A histidine set in a loop of glycines and aspartates is the most distinctive residue at this site on a DUF3862 domain-containing protein from Lactobacillus. The binder is an antibody Fv, numbered sequentially along VH and along VL. All structures and binding outcomes here come from computation, not measurement.

Target: MFKRIKKIKKLAMTISMVFAAVKAVESYGKKVQDKNKQKQVVENSRILQAKKLREKFNLVNVGDLTDDGHGGSNESEILELFGEPDVITDSKIQDIDVKVYTWRRNMIILTIQLTSDHVISKNITGFRWGERPEKLTLEVFDNLETNSSYSSIIGLIDEPDGYNESRINDHSLITATWRTGLNGRRGANAILLFRDDQLIDKSQVHLA

Starting design, the initial lead: VH: EVQLVESGGGLVQPGGSLRLSCAASGFTLRLYRIHWVRQAPGKGLEWVASILAAVGKTYYADSVKGRFTISADTSKNTAYLQMNSLRAEDTAVYYCARYDNKSDKTYWGQGTLVTVSS VL: DIQMTQSPSSLSASVGDRVTITCRASQSIYNDLAWYQQKPGKAPKLLIYSASRLQSGVPSRFSGSRSGTDFTLTISSLQPEDFATYYCQQYKSIPWTFGQGTKVEIK

In silico complex, binder last:
């Protein structure tokens, strides 16, 4: 009698402990799954905000440093698009006073240079478009022709991830960098240089 | 060719409502800030409102804030000015305008007359 | 808000006269100033942008200049088609603000 009651009590305690352990494992698994879903929601929000920032960057017009920034977006337009800069510094280019505005958004660094309240240079680094068709292969790269326009190039291989544009003495310079939308091994990239809307130089690493 | 065409003006009683349209052609409206500017009979020019649809930013003159709403339909390449609680002092020719610092041109429509009278 | 004070409010002149119209900004607007010509029943026509730059198709008798916050539109030799109302406009910031206008009338 007493041995049988002790045996039943041990079995009931063991079954209860197994249920508690299973519930604890299920509750822990739910917490981990919820935490991973929250991380994914935050990351998706950051990706959307980064694309919105890059689209705003595309709205900025670049004026000529030696023509009082003529043709460039003005400071009020820049502040409307991007808000207050994180850093403002004063500089000179060819003895012309320039203000340098810098915004940091996660890994993205946005730099706008102004003279006479107008943009004369814009630069974005650390941005990536993310997953997109791999239009830029080594074969496509090799066939990109000197003197091709920027618009014709991005029609073939989509927009670059990184972009720099400046104007001085009625001449423009664009440096464009692809790190996504390309085919190659890890670390593959391409850099194209345009002067006066004509491709003048190209380089690549690890395209296939 | 860049063009802006206003429409929707007319006679309306005080307290009434009217919606103006600014149909754009020759450019993508979403990418440029569109302004409404008005001119009362025999008076100067007064800025009213503006919108940059690509960013969703709007601004209003204090004289119209809370009564007027600027909007855009990018699929129709058209901006709108919804005018509510109209007053006699809102009587004016209403112009839509676009300034583009890259081309250094301001493009104006021909205007549409709004008359607020009993 | 940036106030634009334009003078004179009106003037009378003869064909061939030199005409000068001034605007003063209440604060620095750098070169972000335009001049417009307006004839009755018409939209404003851009004459000068960036304080001193002549719009394409505008006659060279029109010129603009800046000294600090003071801006000047000059018509070197008035022509019959120049009798109109002229406005200055700042576009440095929103809201856009306009001068009160100057009516140029035949003497």
């Amino acid at each position: 009698m007493f041995k049988r009651i002790k045996k039943i009590k041990k079995l009931a305690m063991t079954i209860s402990m197994v249920f508690a352990a299973v519930k604890a494992v299920e509750s822990y698994g739910k917490k981990v799954q919820d935490k991973n879903k929250q991380k994914q929601v935050v990351e998706n929000s950051r990706i959307l905000q980064a694309k919105k920032l890059r689209e705003k960057f595309n709205l900025v017009n670049v004026g000529d440093l030696t023509d009082d920034g003529h043709g460039g977006s003005n400071e009020s337009e820049i502040l409307e698009l991007f808000g207050e800069p994180d850093v403002i510094t004063d500089s000179k280019i060819q003895d012309i006073d320039v203000k340098v505005y810098t915004w940091r958004r996660n890994m993205i660094i946005l730099t706008i240079q102004l003279t006479s309240d107008h943009v004369i240079s814009k630069n974005i680094t650390g941005f990536r478009w993310g997953e997109r068709p791999e239009k830029l292969t080594l074969e496509v790269f090799d066939n990109l022709e000197t003197n091709s326009s920027y618009s014709s190039i991005i029609g073939l291989i989509d927009e670059p991830d990184g972009y720099n544009e400046s104007r001085i003495n009625d001449h423009s310079l664009i440096t464009a960098t692809w790190r996504t939308g390309l085919n190659g091994r890890r670390g593959a990239n391409a850099i194209l240089l345009f002067r006066d809307d004509q491709l003048i130089d190209k380089s690549q690493v690890h395209l296939a | 060719e860049v063009q802006l065409v206003e429409s929707g003006g007319g006679l309306v009683q005080p307290g009434g409502s009217l919606r103006l349209s600014c149909a754009a052609s020759g450019f993508t409206l979403r990418l440029y800030r569109i302004h409404w500017v008005r001119q009362a009979p025999g008076k100067g020019l007064e800025w009213v409102a503006s919108i940059l649809a690509a960013v969703g930013k709007t601004y209003y003159a204090d004289s119209v804030k809370g009564r007027f709403t600027i909007s855009a339909d990018t699929s129709k390449n058209t901006a709108y000015l919804q005018m509510n609680s109209l007053r006699a002092e809102d009587t004016a020719v209403y112009y839509c305008a676009r300034y583009d610092n890259k081309s250094d041109k301001t493009y104006w429509g021909q205007g549409t007359l709004v008359t607020v009278s009993s | 808000d940036i106030q634009m004070t334009q003078s004179p409010s009106s003037l009378s002149a003869s064909v061939g006269d030199r005409v000068t119209i001034t605007c003063r900004a209440s604060q620095s607007i750098y070169n972000d100033l335009a001049w417009y010509q307006q004839k009755p029943g018409k939209a404003p026509k851009l004459l000068i942008y960036s304080a001193s730059r002549l719009q394409s198709g505008v006659p060279s008798r029109f010129s603009g200049s800046r000294s600090g916050t003071d801006f000047t539109l000059t018509i070197s030799s008035l022509q019959p088609e120049d009798f109109a109302t002229y406005y200055c406009q700042q576009y440095k910031s929103i809201p856009w603000t306009f001068g009160q206008g100057t009516k140029v009338e035949i003497k």

## Design 1

Changing VL Tyr30 to Asp, in CDR-L1, would impair recognition of the target. True?

Prediction: True, recognition would be impaired. The change swaps an aromatic ring for a negative charge, but neither this design nor the start has a reliable pose. Comparisons between such designs are tentative, and contacts cannot explain them.

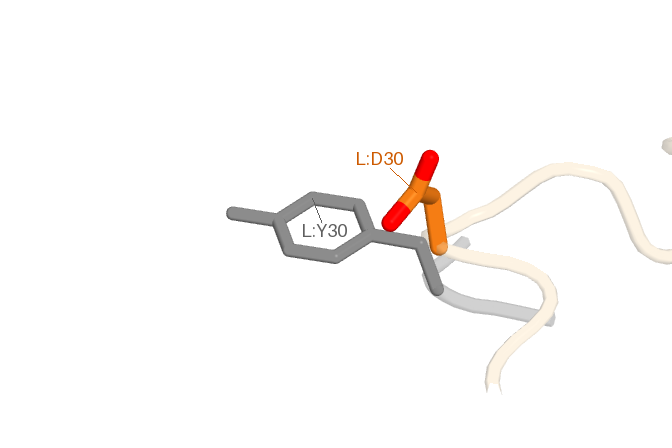
VL Tyr30 to Asp, with the old binder overlaid on the new pose and no target residue near enough to draw; close-ups show old side chains gray, new ones orange and target residues blue. These views use one predicted model apiece and draw its polar contacts as dashes; a bond that most other predictions lack is treated as absent in the text.

## Design 2

Would changing VH Leu52 to Lys (CDR-H2) and VL Arg53 to Gln (CDR-L2) weaken binding?

Prediction: Yes, binding would be weaker. One loop gains a positive charge and another loses one, with the placement on the target still uncertain.

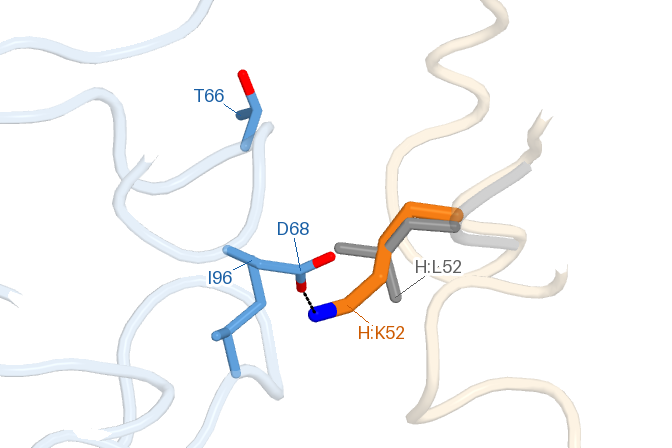
VH Leu52 to Lys, old binder overlaid, with target Thr66, Asp68 and Ile96.

## Design 3

Is VH Lys102 to Ala, in CDR-H3, expected to increase affinity?

Prediction: No; a decrease is expected. A long, charged side chain shrinks to a methyl group, but no trustworthy pose shows why that matters.

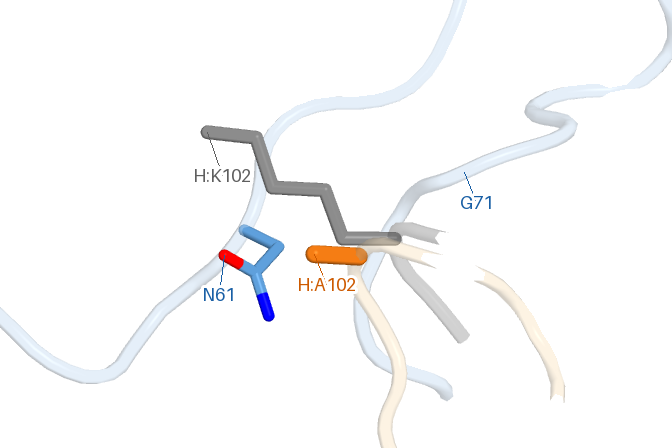
VH Lys102 to Ala, with target Asn61 and Gly71.

## Design 4

Changing VL Asp32 to Asn (CDR-L1) and VL Ser50 to Thr (CDR-L2) would impair recognition. True?

Prediction: True. These conservative changes remove a charge and add a methyl group, and the pose remains unresolved.

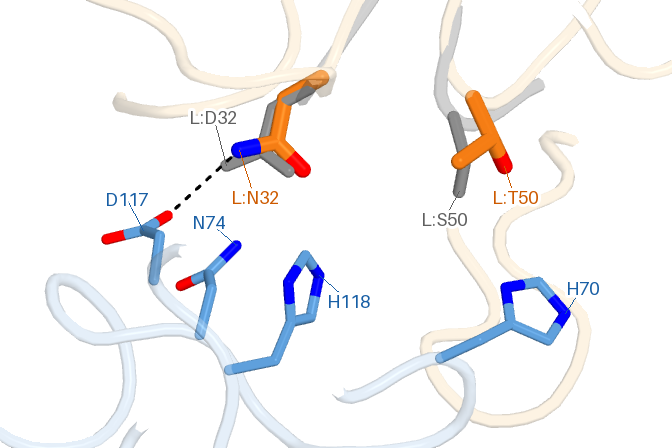
VL Asp32 to Asn and Ser50 to Thr, with target His70, Asn74, Asp117 and His118.

## Design 5

Would a design with VH Asn101 to Tyr (CDR-H3) and VL Asp32 to Thr bind less well than the current lead?

Prediction: Yes, less well. CDR-H3 gains bulk and CDR-L1 again loses its acid, with no dependable contacts to interpret.

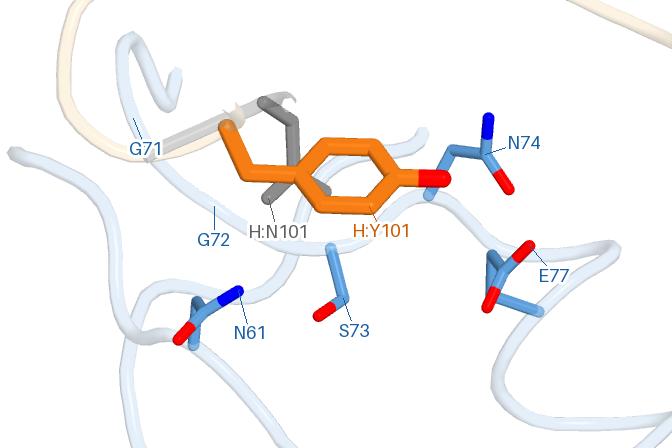
VH Asn101 to Tyr, with target Asn61, Gly71, Gly72, Ser73, Asn74 and Glu77.

## Design 6

Are VH Tyr59 to Phe (CDR-H2) and VL Tyr30 to Arg expected to increase affinity?

Prediction: No; a decrease is expected. One tyrosine loses its hydroxyl and the other gives way to a positive charge. The pose is uncertain, so the start remains the current lead.

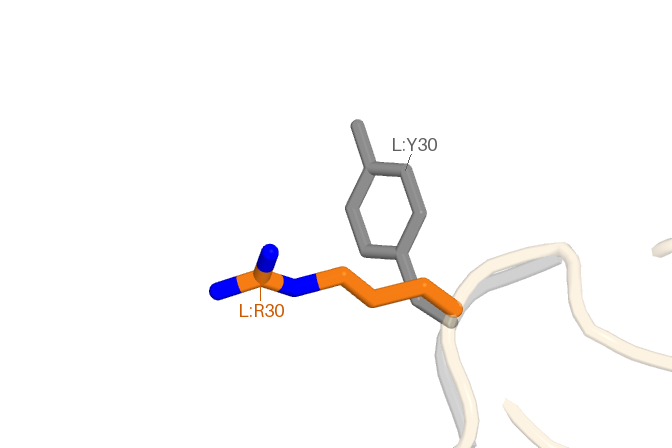
VL Tyr30 to Arg, old binder overlaid, with no target residue near enough to draw.

## Design 7

Changing VH Ala54 to Pro, in CDR-H2, would impair recognition. True?

Prediction: Not true; recognition would improve. A credible pose emerges, with the proline resting against target Leu59, a helix residue. Its nonpolar ring suits leucine and may also stiffen the binder's loop. This design becomes the current lead.

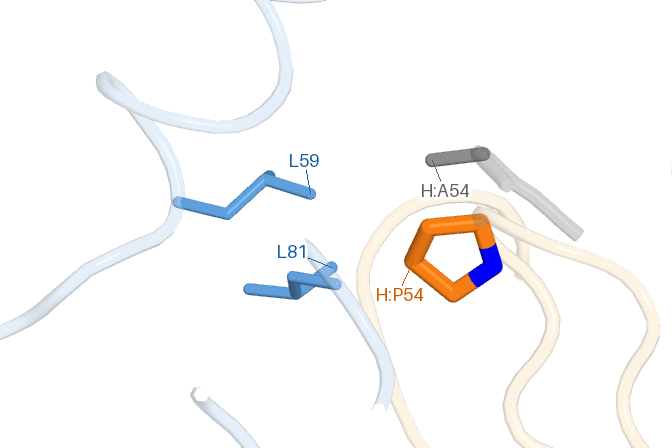
VH Ala54 to Pro, with target Leu59 and Leu81.

## Design 8

Would a design with VH Leu31 to Met (CDR-H1) and VH Lys57 to Tyr (CDR-H2) bind less well than the current lead?

Prediction: No, it would bind far better. Where VH Leu31 only grazes target Leu59, methionine nestles against Leu59 and Leu81, and its backbone hydrogen-bonds to Asn61. VH Lys57 lies along target Glu80 and bonds to its backbone; tyrosine instead meets both Glu80 and Leu81 and hydrogen-bonds to target Lys56.

VH Val55 also reaches Leu81 and VH Leu29 meets Asn61, although VH Lys102 leaves Asn61 and VL Tyr49 slips from target His70. Fuller burial of the two target leucines plausibly explains the gain, but neither change can be credited alone. Both are carried forward.

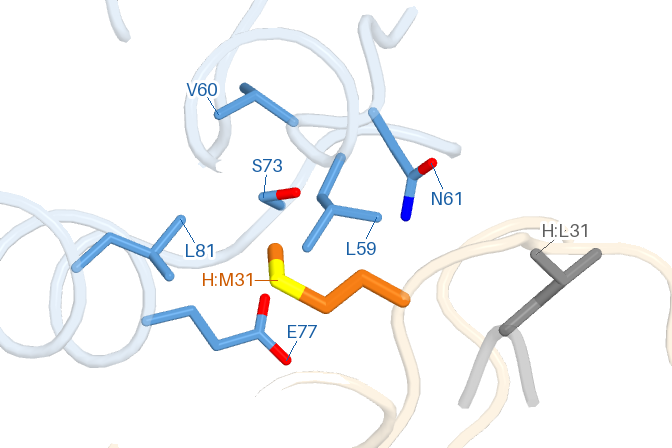
VH Leu31 to Met, old binder overlaid, with target Leu59, Asn61, Glu77 and Leu81.

## Design 9

Are VH Asp104 to Glu (CDR-H3) and VL Tyr30 to Leu expected to increase affinity?

Prediction: No; a decrease is expected. The longer acid keeps the hydrogen bond to target His70 but leans on His118 instead of His70. Leucine, like tyrosine, touches target Ser116 and Asp117. Elsewhere, VH Tyr57 loses target Leu81, and VH Asn101 trades its backbone bond with Gly71 for bonds to Asn61 and Glu77. These mixed shifts single out neither change, and both are dropped.

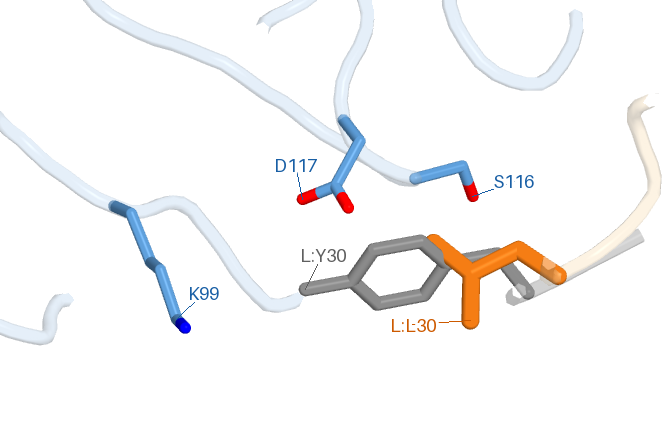
VL Tyr30 to Leu, with target Lys99, Ser116 and Asp117.

## Design 10

Changing VH Tyr99 to Gln and VH Asn101 to Thr, both in CDR-H3, would impair recognition. True?

Prediction: True, recognition would be impaired. Tyrosine brushes target Asn74 and His118, whereas glutamine makes no lasting contact. Asparagine hydrogen-bonds to the backbone of target Gly71 and Gly72; threonine merely sits against Ser73. The salt bridge from VL Arg53 to target Asp68 also disappears. Lost polar contacts may be the cost, and the current lead stands.

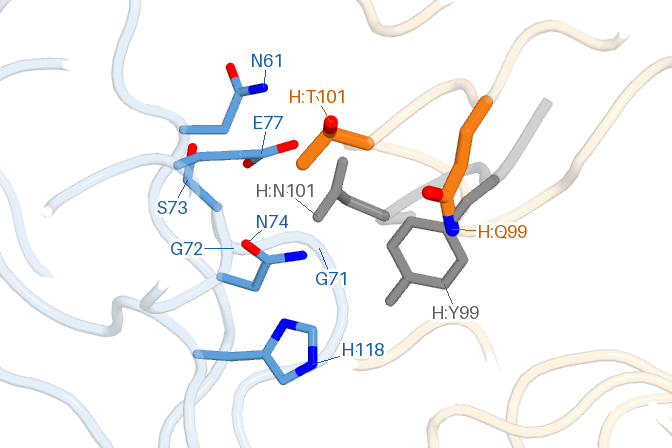
VH Asn101 to Thr and Tyr99 to Gln, with target Gly71, Gly72, Ser73, Asn74 and His118.

## Design 11

Would a design with VH Asn101 to Ser and VL Trp96 to Leu (CDR-L3) bind less well than the current lead?

Prediction: No, it would bind better. Serine also leaves the target's glycines for Ser73, but unlike threonine it hydrogen-bonds to Glu77, an acid well suited to a hydroxyl partner. VH Met31 gains Glu77 too, while VH Tyr57 loses target Lys56 and Leu81, so those contacts appear dispensable. Neither residue at VL 96 steadily touches the target, though an indirect effect is possible. Both changes join the current lead.

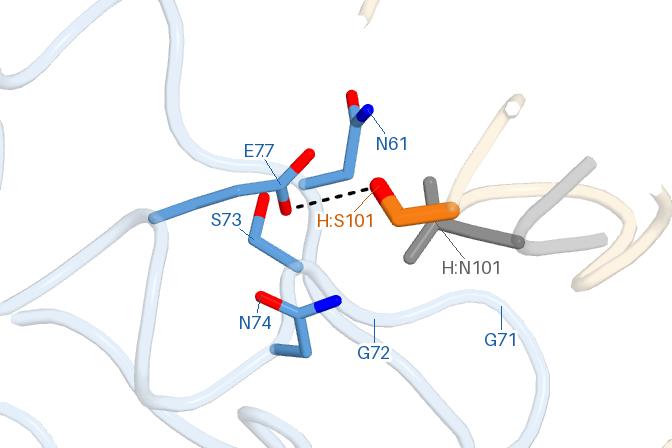
VH Asn101 to Ser, with target Asn61, Gly71, Gly72, Ser73 and Glu77.

## Design 12

Are VH Val55 to Leu (CDR-H2) and VL Lys92 to Arg (CDR-L3) expected to increase affinity?

Prediction: No; a large decrease is expected. Leucine keeps valine's contact with target Leu81 and adds Leu59. Arginine preserves lysine's salt bridges to target Glu75 and Asp117. The contacts do not explain the drop, and neither change is kept.

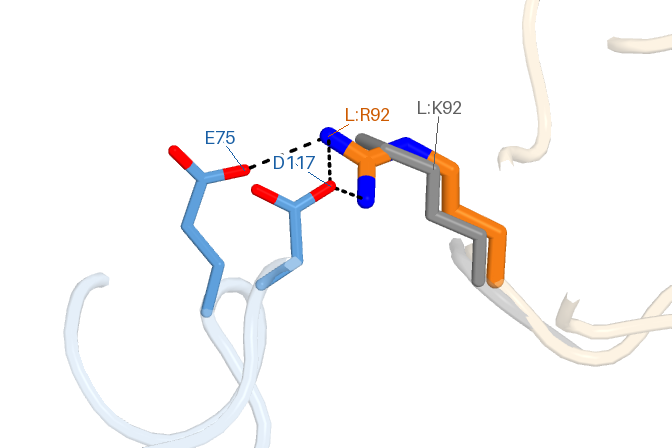
VL Lys92 to Arg, with target Glu75 and Asp117.

## Design 13

Changing VH Tyr57 to Phe and VL Tyr49 to Leu, a framework position, would impair recognition. True?

Prediction: True, and severely; the design no longer has a reliable pose. In the current lead, VH Tyr57 lies against target Glu80 and hydrogen-bonds to its backbone, while VL Tyr49 skims His70. Losing the hydroxyl at VH 57 could matter, as could losing the framework ring. Both tyrosines stay.

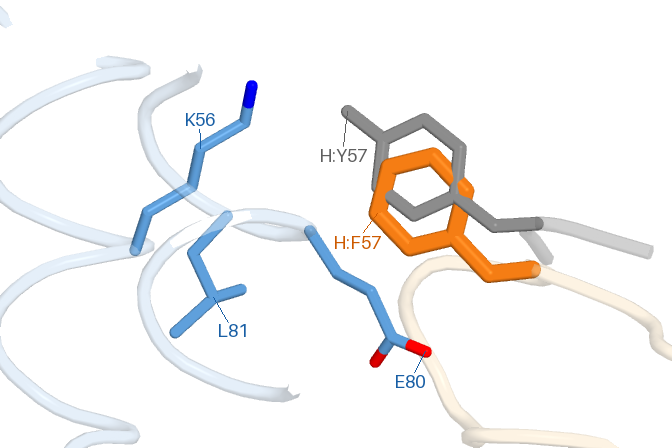
VH Tyr57 to Phe, with target Lys56, Glu80 and Leu81.

## Design 14

Would the VL Tyr30 to His variant bind less well than the current lead?

Prediction: No, about as well. Histidine covers target Ser116 and Asp117 as tyrosine does, suggesting that either flat ring serves beside this loop. The current lead keeps tyrosine.

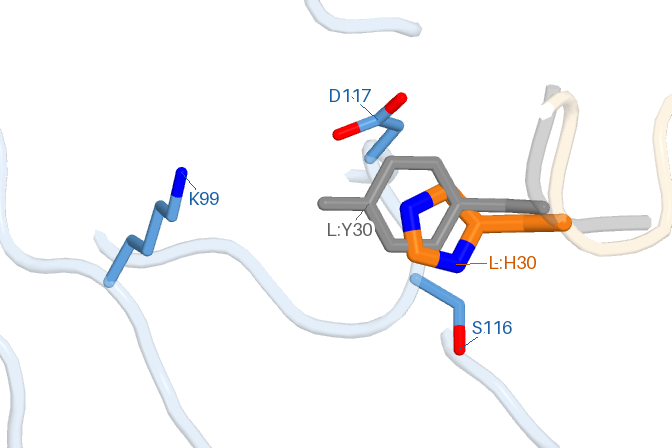
VL Tyr30 to His, with target Lys99, Ser116 and Asp117.

## Design 15

Are VH Tyr59 to Arg and VH Asp104 to Glu expected to increase affinity?

Prediction: Yes, an increase is expected. Tyrosine touches and hydrogen-bonds to target Glu80; arginine hardly reaches it, though its charge may suit this acidic surface. Aspartate only grazes target His70 and His118 in the current lead, whereas glutamate contacts both and hydrogen-bonds to His70. VH Ser101 switches its bond from target Glu77 to Asn61.

The longer reach of glutamate may help, but it also appears in the weaker Design 9, so its value may depend on the accompanying residues. Both changes are kept.

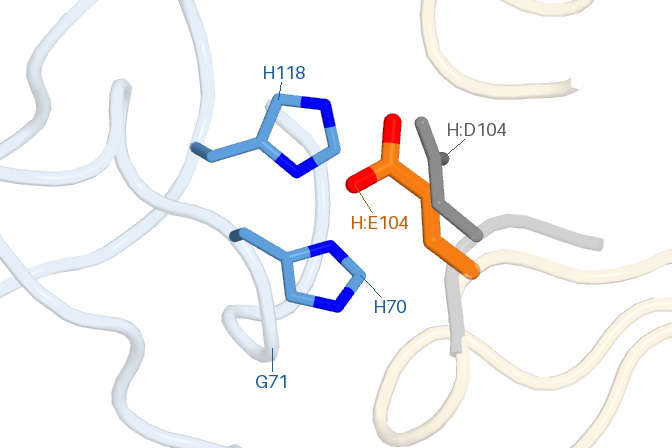
VH Asp104 to Glu, with target His70, Gly71 and His118.

## The target's preferences

Design 15 is the best overall, with a confidently modelled interface and far better predicted binding than the start. It carries VH Met31, Pro54, Tyr57, Arg59, Ser101 and Glu104, plus VL Leu96.

Final design: VH: EVQLVESGGGLVQPGGSLRLSCAASGFTLRMYRIHWVRQAPGKGLEWVASILAPVGYTRYADSVKGRFTISADTSKNTAYLQMNSLRAEDTAVYYCARYDSKSEKTYWGQGTLVTVSS VL: DIQMTQSPSSLSASVGDRVTITCRASQSIYNDLAWYQQKPGKAPKLLIYSASRLQSGVPSRFSGSRSGTDFTLTISSLQPEDFATYYCQQYKSIPLTFGQGTKVEIK

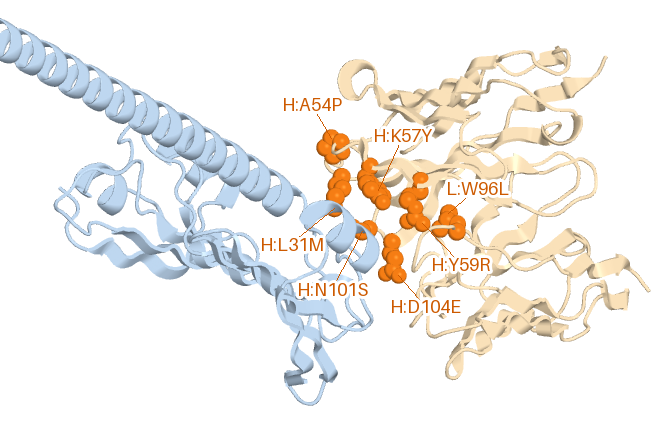
The final complex, target pale blue and binder pale orange, with side chains that differ from the start as orange spheres.

The predictions favor nonpolar cover for target Leu59 and Leu81, supplied by VH Met31, Pro54 and Val55, with VH Leu52 and Tyr57 lying against Glu80. Around that patch they favor positive partners for the target's acids: VH Arg33 for Glu80, VL Arg53 for Asp67, and VL Lys92 for Glu75 and Asp117.

The target's histidines take acidic hydrogen-bond partners, VH Glu104 for His70 and VL Asp32 for His118. Small polar side chains complete the interface, with VH Ser101 bonding to target Asn61 and VL Asn31 to Asp68. Tyrosine or histidine serves at VL 30.

The predictions most strongly disfavor two pairs of seemingly mild changes: VH Leu55 with VL Arg92, and VH Phe57 with VL Leu49. Similar chemistry, or even an added contact, does not guarantee better predicted binding here.